Student: This site on a Rikenellaceae peptidase poses a mixed problem. Greasy and aromatic side chains lie beside a crowd of arginines and a lysine, so a binder must bury oil and answer positive charge at once. Here are the sequences.
Target, the peptidase: MSLRSRVAERADELLAYCKRNGYNSRVALFVDLSLHSGRRRFVVWSFEQQRPILCCPVSHGSGAQRSHVRSRYAEVSNEDGSHLSSIGRALVAERYEGSYGVAYRLDGLDETNSNLRSRCVVLHGWKYTTSFPIYPLATVGSWGCPVLSTPMMRRVDEILKNESNVVLLSFV
Starting binder, a 77-residue minibinder: QTMKEEMKEYRKLIKKMIGMLGDPEFAKDFLKDQGGFDGDYEESMKKLDKEFDKVEKRYEKLYDEYFDDFFDDDDFN

Structure prediction before any mutation:
């Protein structure tokens, strides 16, 4: 099943959730953590157009103690100190300038990711995540953050800074 | 198509460069094994970083022009 099909299957349910809870019903973000990290697996979805409007690689939490460890497939956890990504719906919250440029804090909306804020898991950029797929090479993992390339984070920021209460769904 | 063929050739270069740029220890070993990088290690890494920037710029152009083709095409993932 393609990335488009997997995202499309989840988009209608997420739209209904967003409408019920007063979240953004124009766009949402998706991370397919079941895919190899070297593939494109981050999507900006337009609910209005019912299609992707951006797609690129994204790194996930490696689970490693040290930084700069490549990771092919995500393991997931909500546990503080696990250095792993979490599945679930997250509110894309405050925009700020971090060490790697623009970043967005994430608030977990599910029990599976309720610790995102306290764990300081944020959406941000890094040059060598790359904009293009590198499969079969794995991306360099984070300590739980979804990390895009710098150019793709810039494009995502252009979308997000003109929207309110966008939801990010990370799934397997 | 010509764009698909061009992207395949860039993929080979991209994989090599990312291995080097994302892993300095690998880059040192690779440059050593190429049998005569006589220049400054830092200068070589700057050259690779400049080539990476060119690949990123070229990909962004192809991405904007061919986004729908790229999204579901296994040859580009």
How does the starting binder handle this?

Tutor: With helices 1 and 3 over the middle of the site and helix 4 at one edge. On the binder, I14, F52 and Y59 lie against the target's F132, while F67 covers P52 to C55. Binder acids answer the charge: D49 and D53 pair with K127, D64 with R155, D68 with R51. Bear in mind that every structure here, and every effect on binding, comes from a predictive model, not a laboratory measurement.

Student: The first trial is G22E/F71L, with one substitution on helix 1 and one on helix 4. Does the pair help?

Tutor: It ranks better, and becomes the baseline. G22 has almost no contact with the target; E22 forms a salt bridge with R70, and its backbone hydrogen-bonds to R66. L71 keeps contact with P52 but gives up F71's contacts with L3, R4 and C55. An acid facing arginine is a plausible gain, though the trial doesn't separate the two substitutions.

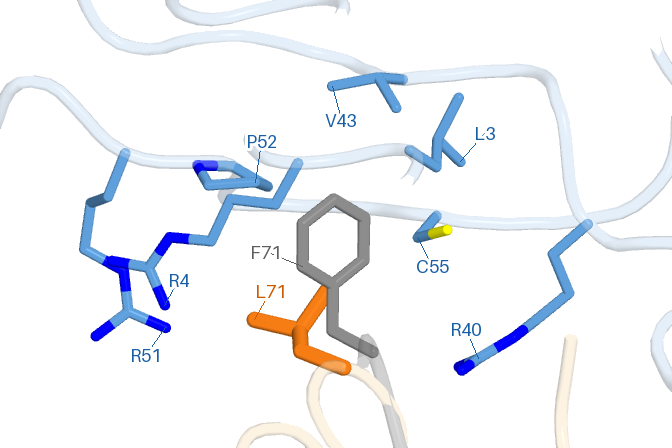
F71L on the binder, with the old side chain in gray, the new one in orange and target residues L3, R4, R40, V43, R51, P52 and C55 in blue. Throughout, dashed lines are the polar contacts of just the one model drawn; the description keeps to bonds found in a majority of the models.

Student: Next is Y10H/R11L/D49Y/Y63E, two substitutions on helix 1 and two on helix 3. What happens?

Tutor: This is predicted to destabilize the complex severely, so the baseline stays. Before the change, Y10 rests on F132, R11 on I134, and D49 pairs with K127 and hydrogen-bonds to Y128. Y63 touches M152 and R155, and its side chain bonds to the backbone of C55. The model can't place the variant reliably, so no new contacts can be read. Losing D49's charge beside a lysine may contribute, but four changes are tangled together.

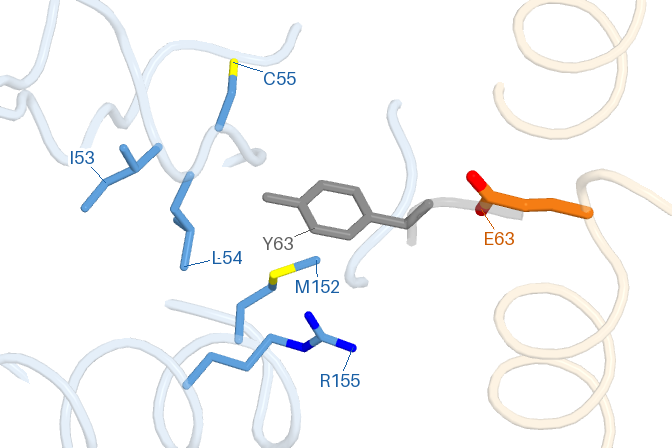
Y63E, laid onto the earlier design's pose, near target residues I53, L54, C55, M152 and R155.

Student: Then E56R/F76W. E56 is on helix 3 and F76 in the tail. Can the binder take an arginine there?

Tutor: The pair is expected to be a far weaker binder, and the baseline is unchanged. E56 hydrogen-bonds to S131, both to its side chain and to its backbone, and lies against F132. F76 offers a backbone hydrogen bond to R40. Neither new residue gets a trustworthy position. One likely problem is that R56 brings positive charge to a site already rich in it.

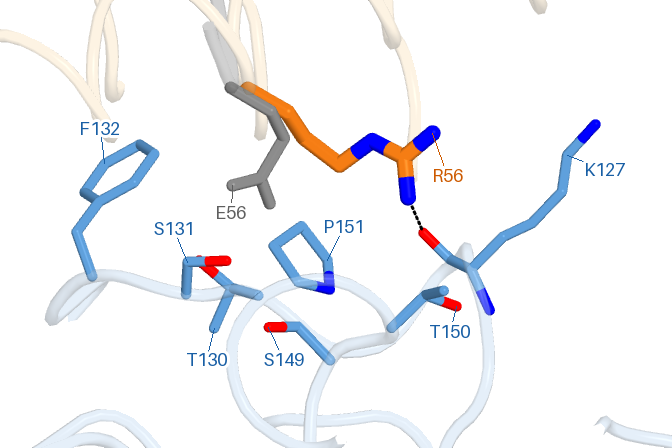
E56R on the binder, with target residues K127, T130, S131, F132, S149, T150 and P151.

Student: What about Y10L/D53E/Y59R/F76L?

Tutor: Predicted to be highly damaging; the baseline holds. It starts with Y10 on F132, Y59 across S131, F132 and P133, D53 paired with K127, and F76's backbone bonded to R40. Again the variant's placement is too uncertain to interpret. D53E preserves the charge, so a likelier suspect is Y59R, which swaps an aromatic ring for a charged chain against a greasy surface. That remains an inference.

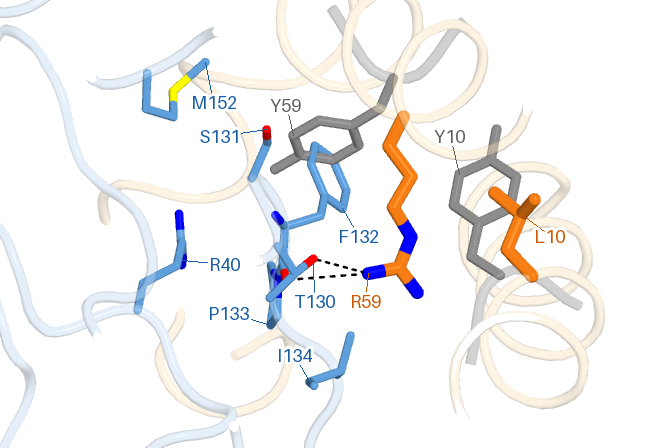
Y59R and Y10L on the binder, with target residues R40, T130, S131, F132, P133, I134 and M152.

Student: L21Y/E56H next: a larger ring on helix 1, and histidine in place of the acid on helix 3.

Tutor: It ranks far worse, so we keep the baseline. L21 touches W126 and Y128, whereas Y21 keeps only W126. H56 loses S131 and F132, bonding instead to the backbone of K127 and touching P151. Nearby, F52 loses T130 and F132, although E60 gains a salt bridge with R154. The loss of E56's bonds to S131 may matter, but L21Y could share the blame.

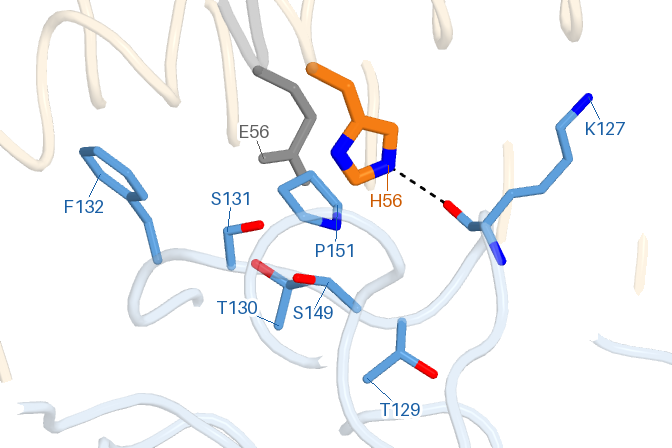
E56H on the binder, with target residues K127, T129, T130, S131, F132, S149 and P151.

Student: Now L21V/D53N/E56Q/L71E, which alters charge at three places.

Tutor: Binding is predicted to diminish, plainly but less drastically; the baseline stands. V21 still meets W126 and Y128, and Q56 still bonds to S131 while adding the backbone of T129. N53, however, loses the salt bridge with K127, and E71 leaves P52 and comes only marginally near R4 and R40. The lost charge pair is a reasonable explanation, as is the lost greasy contact at 71.

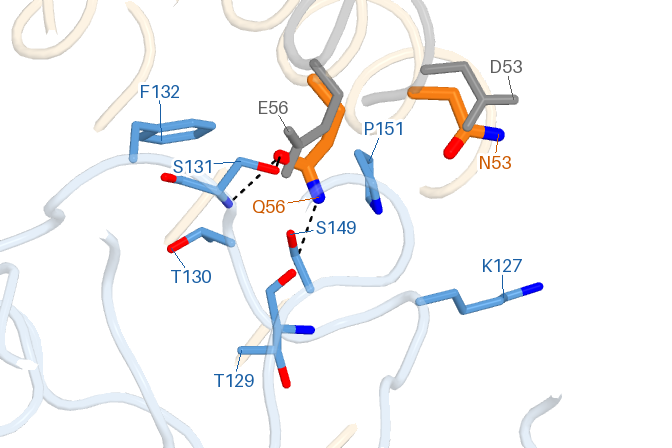
E56Q and D53N on the binder, with target residues K127, T129, T130, S131, F132, S149 and P151.

Student: I14Y/V55F/E60Y/F67I reshuffles the large side chains. Does more aromatic surface pay?

Tutor: Not in this combination: it ranks worse, and the baseline is kept. Y14 gains a hydrogen bond to T139 and another to the backbone of Y128. Y60 exchanges E60's salt bridge with R155 for contact with P151 and R155. But F55 loses V55's hold on F132, and I67 hardly reaches I53, where F67 covered P52, I53 and L54. The smaller side chain at 67 may leave that patch poorly filled.

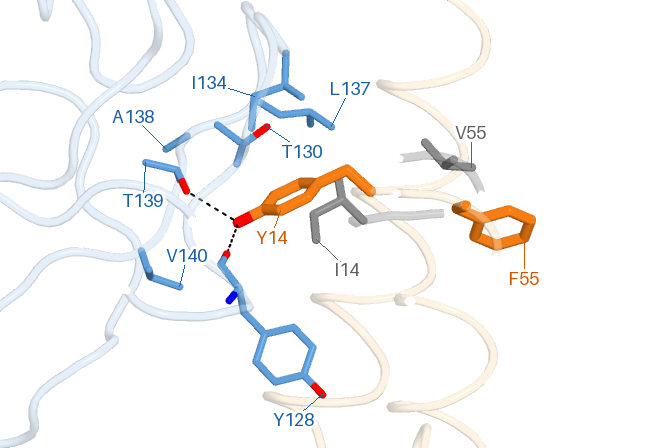
I14Y and V55F on the binder, with target residues Y128, T130, I134, L137, A138, T139 and V140.

Student: D68S/L71Y stays on helix 4. What does it do?

Tutor: It is expected to be a weaker binder, so the baseline doesn't move. D68 pairs with R51; S68, having no charge, makes no lasting contact. Y71 gives up P52, though its backbone now bonds to R40. D74 picks up a salt bridge with R39, which evidently doesn't compensate. Losing the acid opposite R51 is a plausible cause, with L71Y not ruled out.

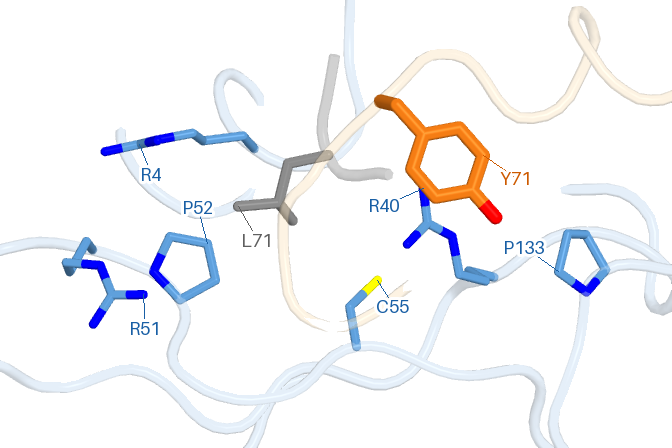
L71Y on the binder, with target residues R4, R40, R51, P52, C55 and P133.

Student: And F52L/E56Y/D64N/N77T?

Tutor: The complex is predicted to be strongly destabilized, and the baseline survives. F52 spans K127, Y128, T130 and F132; E56 bonds to S131; D64 pairs with R155; N77 bonds to R40 and, through its backbone, to R39. The model finds no dependable arrangement for the replacements. D64N removes a charge facing arginine and F52L removes a ring, so either could hurt.

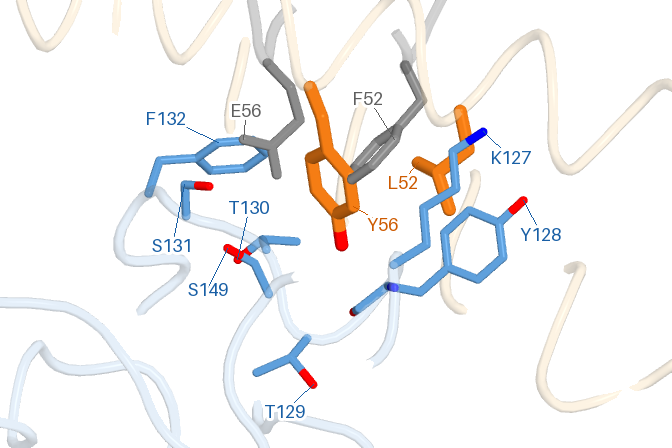
E56Y and F52L, laid onto the earlier design's pose, near target residues K127, Y128, T129, T130, S131, F132 and S149.

Student: K15F/M17I/I18Q/E60F puts three substitutions on helix 1 and one on helix 3, removing an acid that pairs with R155.

Tutor: Even so, it is predicted to boost binding, and it becomes the new baseline. F15 keeps K15's contact with L137, and I17 keeps M17's with Y128. Q18 gives up V140 but stays on R70 and bonds to the backbone of A138. F60 trades the salt bridge for contact with S131, P151, M152 and R155. Broader greasy contact at 60 is a fair guess at the benefit, but the four aren't separated.

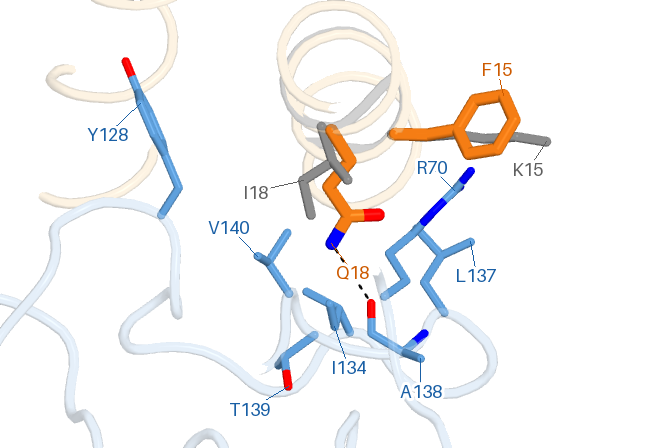
I18Q and K15F on the binder, with target residues R70, Y128, I134, L137, A138, T139 and V140.

Student: From that baseline, L21D/D74I. Might an acid suit position 21?

Tutor: The pair ranks worse, so the baseline remains. D21 makes only marginal contact with H68 and W126, losing L21's hold on Y128. D74 was doing little near R39, and I74 does nothing at the target. Elsewhere, Q18 loses its bond to A138. A small charged group is probably a poor match for the aromatic surface L21 covers.

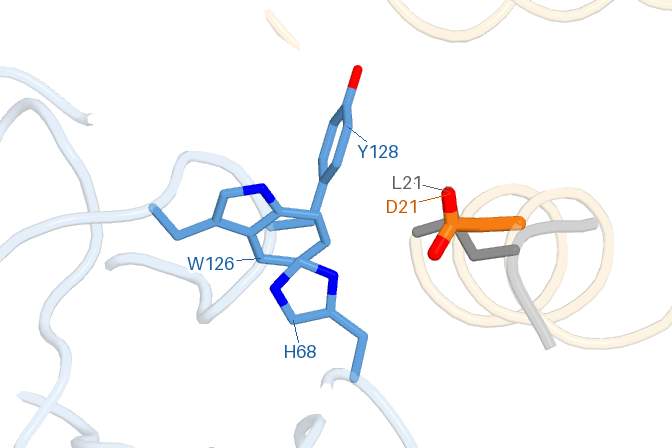
L21D on the binder, with target residues H68, W126 and Y128.

Student: E56R/Y63F brings arginine back at 56 and strips a hydroxyl from 63.

Tutor: This is predicted to be severely damaging; no change of baseline. E56 bonds to S131 and touches P151, while Y63 bonds to the backbone of C55 and touches M152. The variant's pose is unreliable. Phenylalanine can't make Y63's side-chain hydrogen bond, and arginine again adds positive charge, so both are suspects.

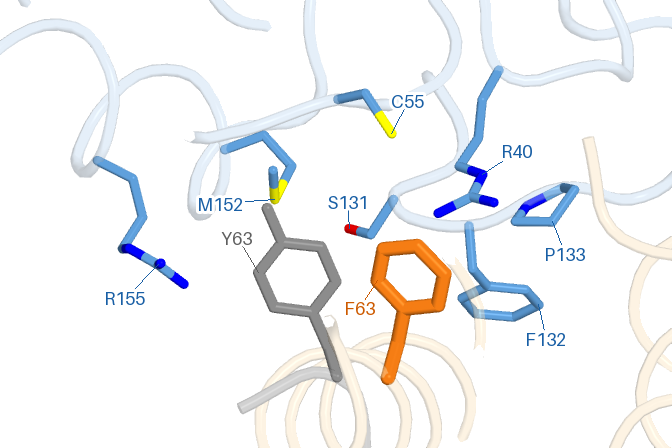
Y63F on the binder, with target residues R40, C55, S131, F132, P133, M152 and R155.

Student: Q18D/E22Q effectively moves the acid along helix 1. Is that an even trade?

Tutor: Apparently not: it is expected to be a weaker binder, and the baseline stays. D18 gains a salt bridge with R70 but loses the bond to A138's backbone. Q22 loses E22's salt bridges with R66 and R70, bonding to the backbone of H68 instead. One acid now answers one arginine where E22 answered two, which may explain the drop.

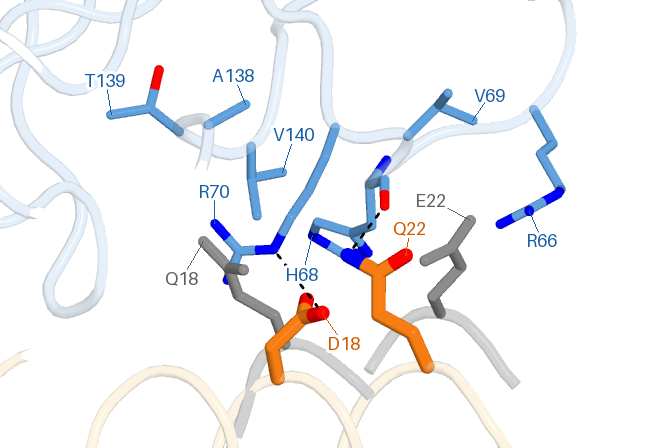
Q18D and E22Q on the binder, with target residues R66, H68, V69, R70, A138, T139 and V140.

Student: E56Q/F76L revisits 56 with a neutral side chain.

Tutor: It is predicted to be tolerated, ranking about level, so the baseline isn't replaced. Q56 keeps the hydrogen bond to S131 but loses contact with P151. L76 gives up the backbone bond to R40. Glutamine is polar like glutamate, which may be enough here.

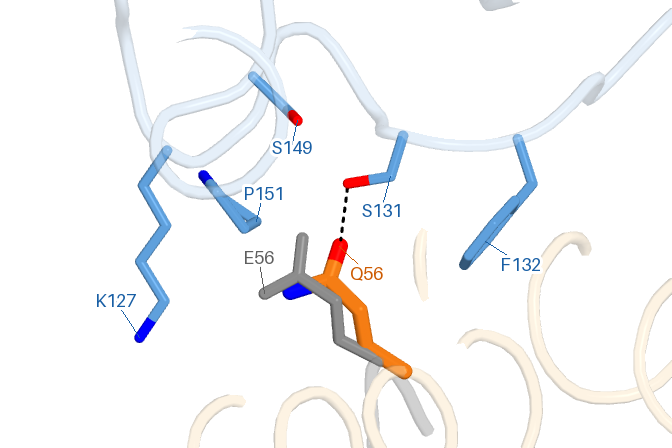
E56Q on the binder, with target residues K127, S131, F132, S149 and P151.

Student: L31I/D68E looks conservative: one swap on helix 2, and a longer acid on helix 4.

Tutor: It is predicted to be advantageous, and it takes over as the baseline. D68 pairs with R51 alone; E68 pairs with both R4 and R51. Position 31 touches nothing on the target before or after. Y10 also gains T130, I134 and the backbone of S131, while M7 loses F132 and P133. The longer acid's second arginine is the likeliest reason, though L31I isn't tested alone.

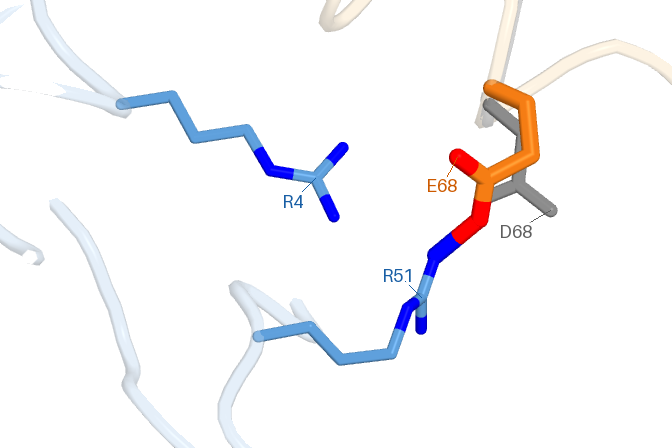
D68E on the binder, with target residues R4 and R51.

Student: And E22A/D53G/E68M/F76W?

Tutor: It ranks worse, leaving the baseline in place. A22 loses the salt bridge with R70, G53 the one with K127, and M68 those with R4 and R51, although it still touches R51. W76 keeps the backbone bond to R40. Removing three acids from so basic a site probably costs attraction, but their shares can't be divided.

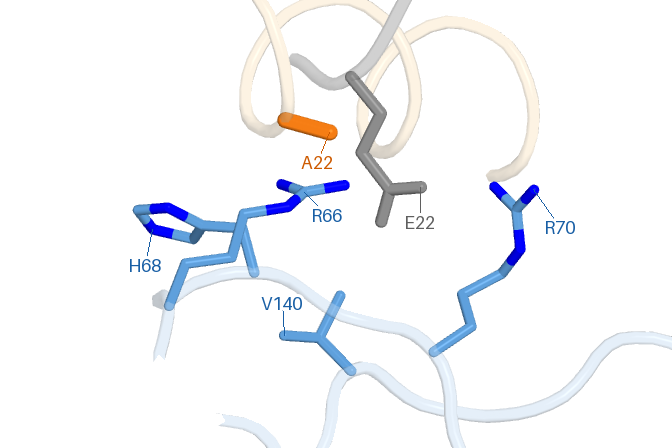
E22A on the binder, with target residues R66, H68, R70 and V140.

Student: So which design finishes best?

Tutor: The one carrying G22E/F71L, K15F/M17I/I18Q/E60F and L31I/D68E, predicted to be a far stronger binder than the start.
Final binder: QTMKEEMKEYRKLIFKIQGMLEDPEFAKDFIKDQGGFDGDYEESMKKLDKEFDKVEKRYFKLYDEYFEDFLDDDDFN

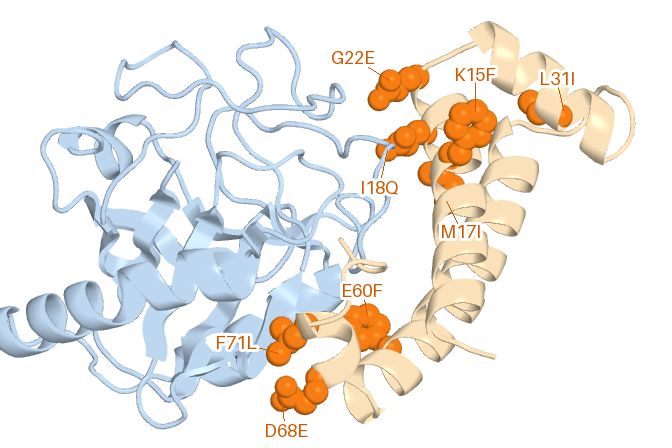
The whole final complex, target in pale blue and binder in pale orange, with side chains that differ from the start as orange spheres.

Student: What, then, does this target want from a binder?

Tutor: The predictions favor greasy and aromatic side chains across the middle: Y10, I14, F52, Y59 and F60 around T130 to I134, with F60 reaching P151 and M152. F67 and L71 serve the P52 to C55 edge, and Y63 adds a hydrogen bond to C55's backbone. Around that core they favor acids: E22 for R70, D49 and D53 for K127, D64 for R155, and E68 for R4 and R51. Position 56 wants a polar side chain that bonds to S131; glutamate serves, and glutamine is tolerated in one pairing.

As for what to avoid, arginine at 56 appears in two trials, both far worse. Neutral replacements at 22, 53, 64 and 68 appear only in losing trials, as do glutamate and tyrosine at 71. An acid isn't always best, though: F60 replaces one in a winning set, while Y60 sits in a losing one. Since the substitutions always came in groups, treat these as leanings, not proven rules for single positions.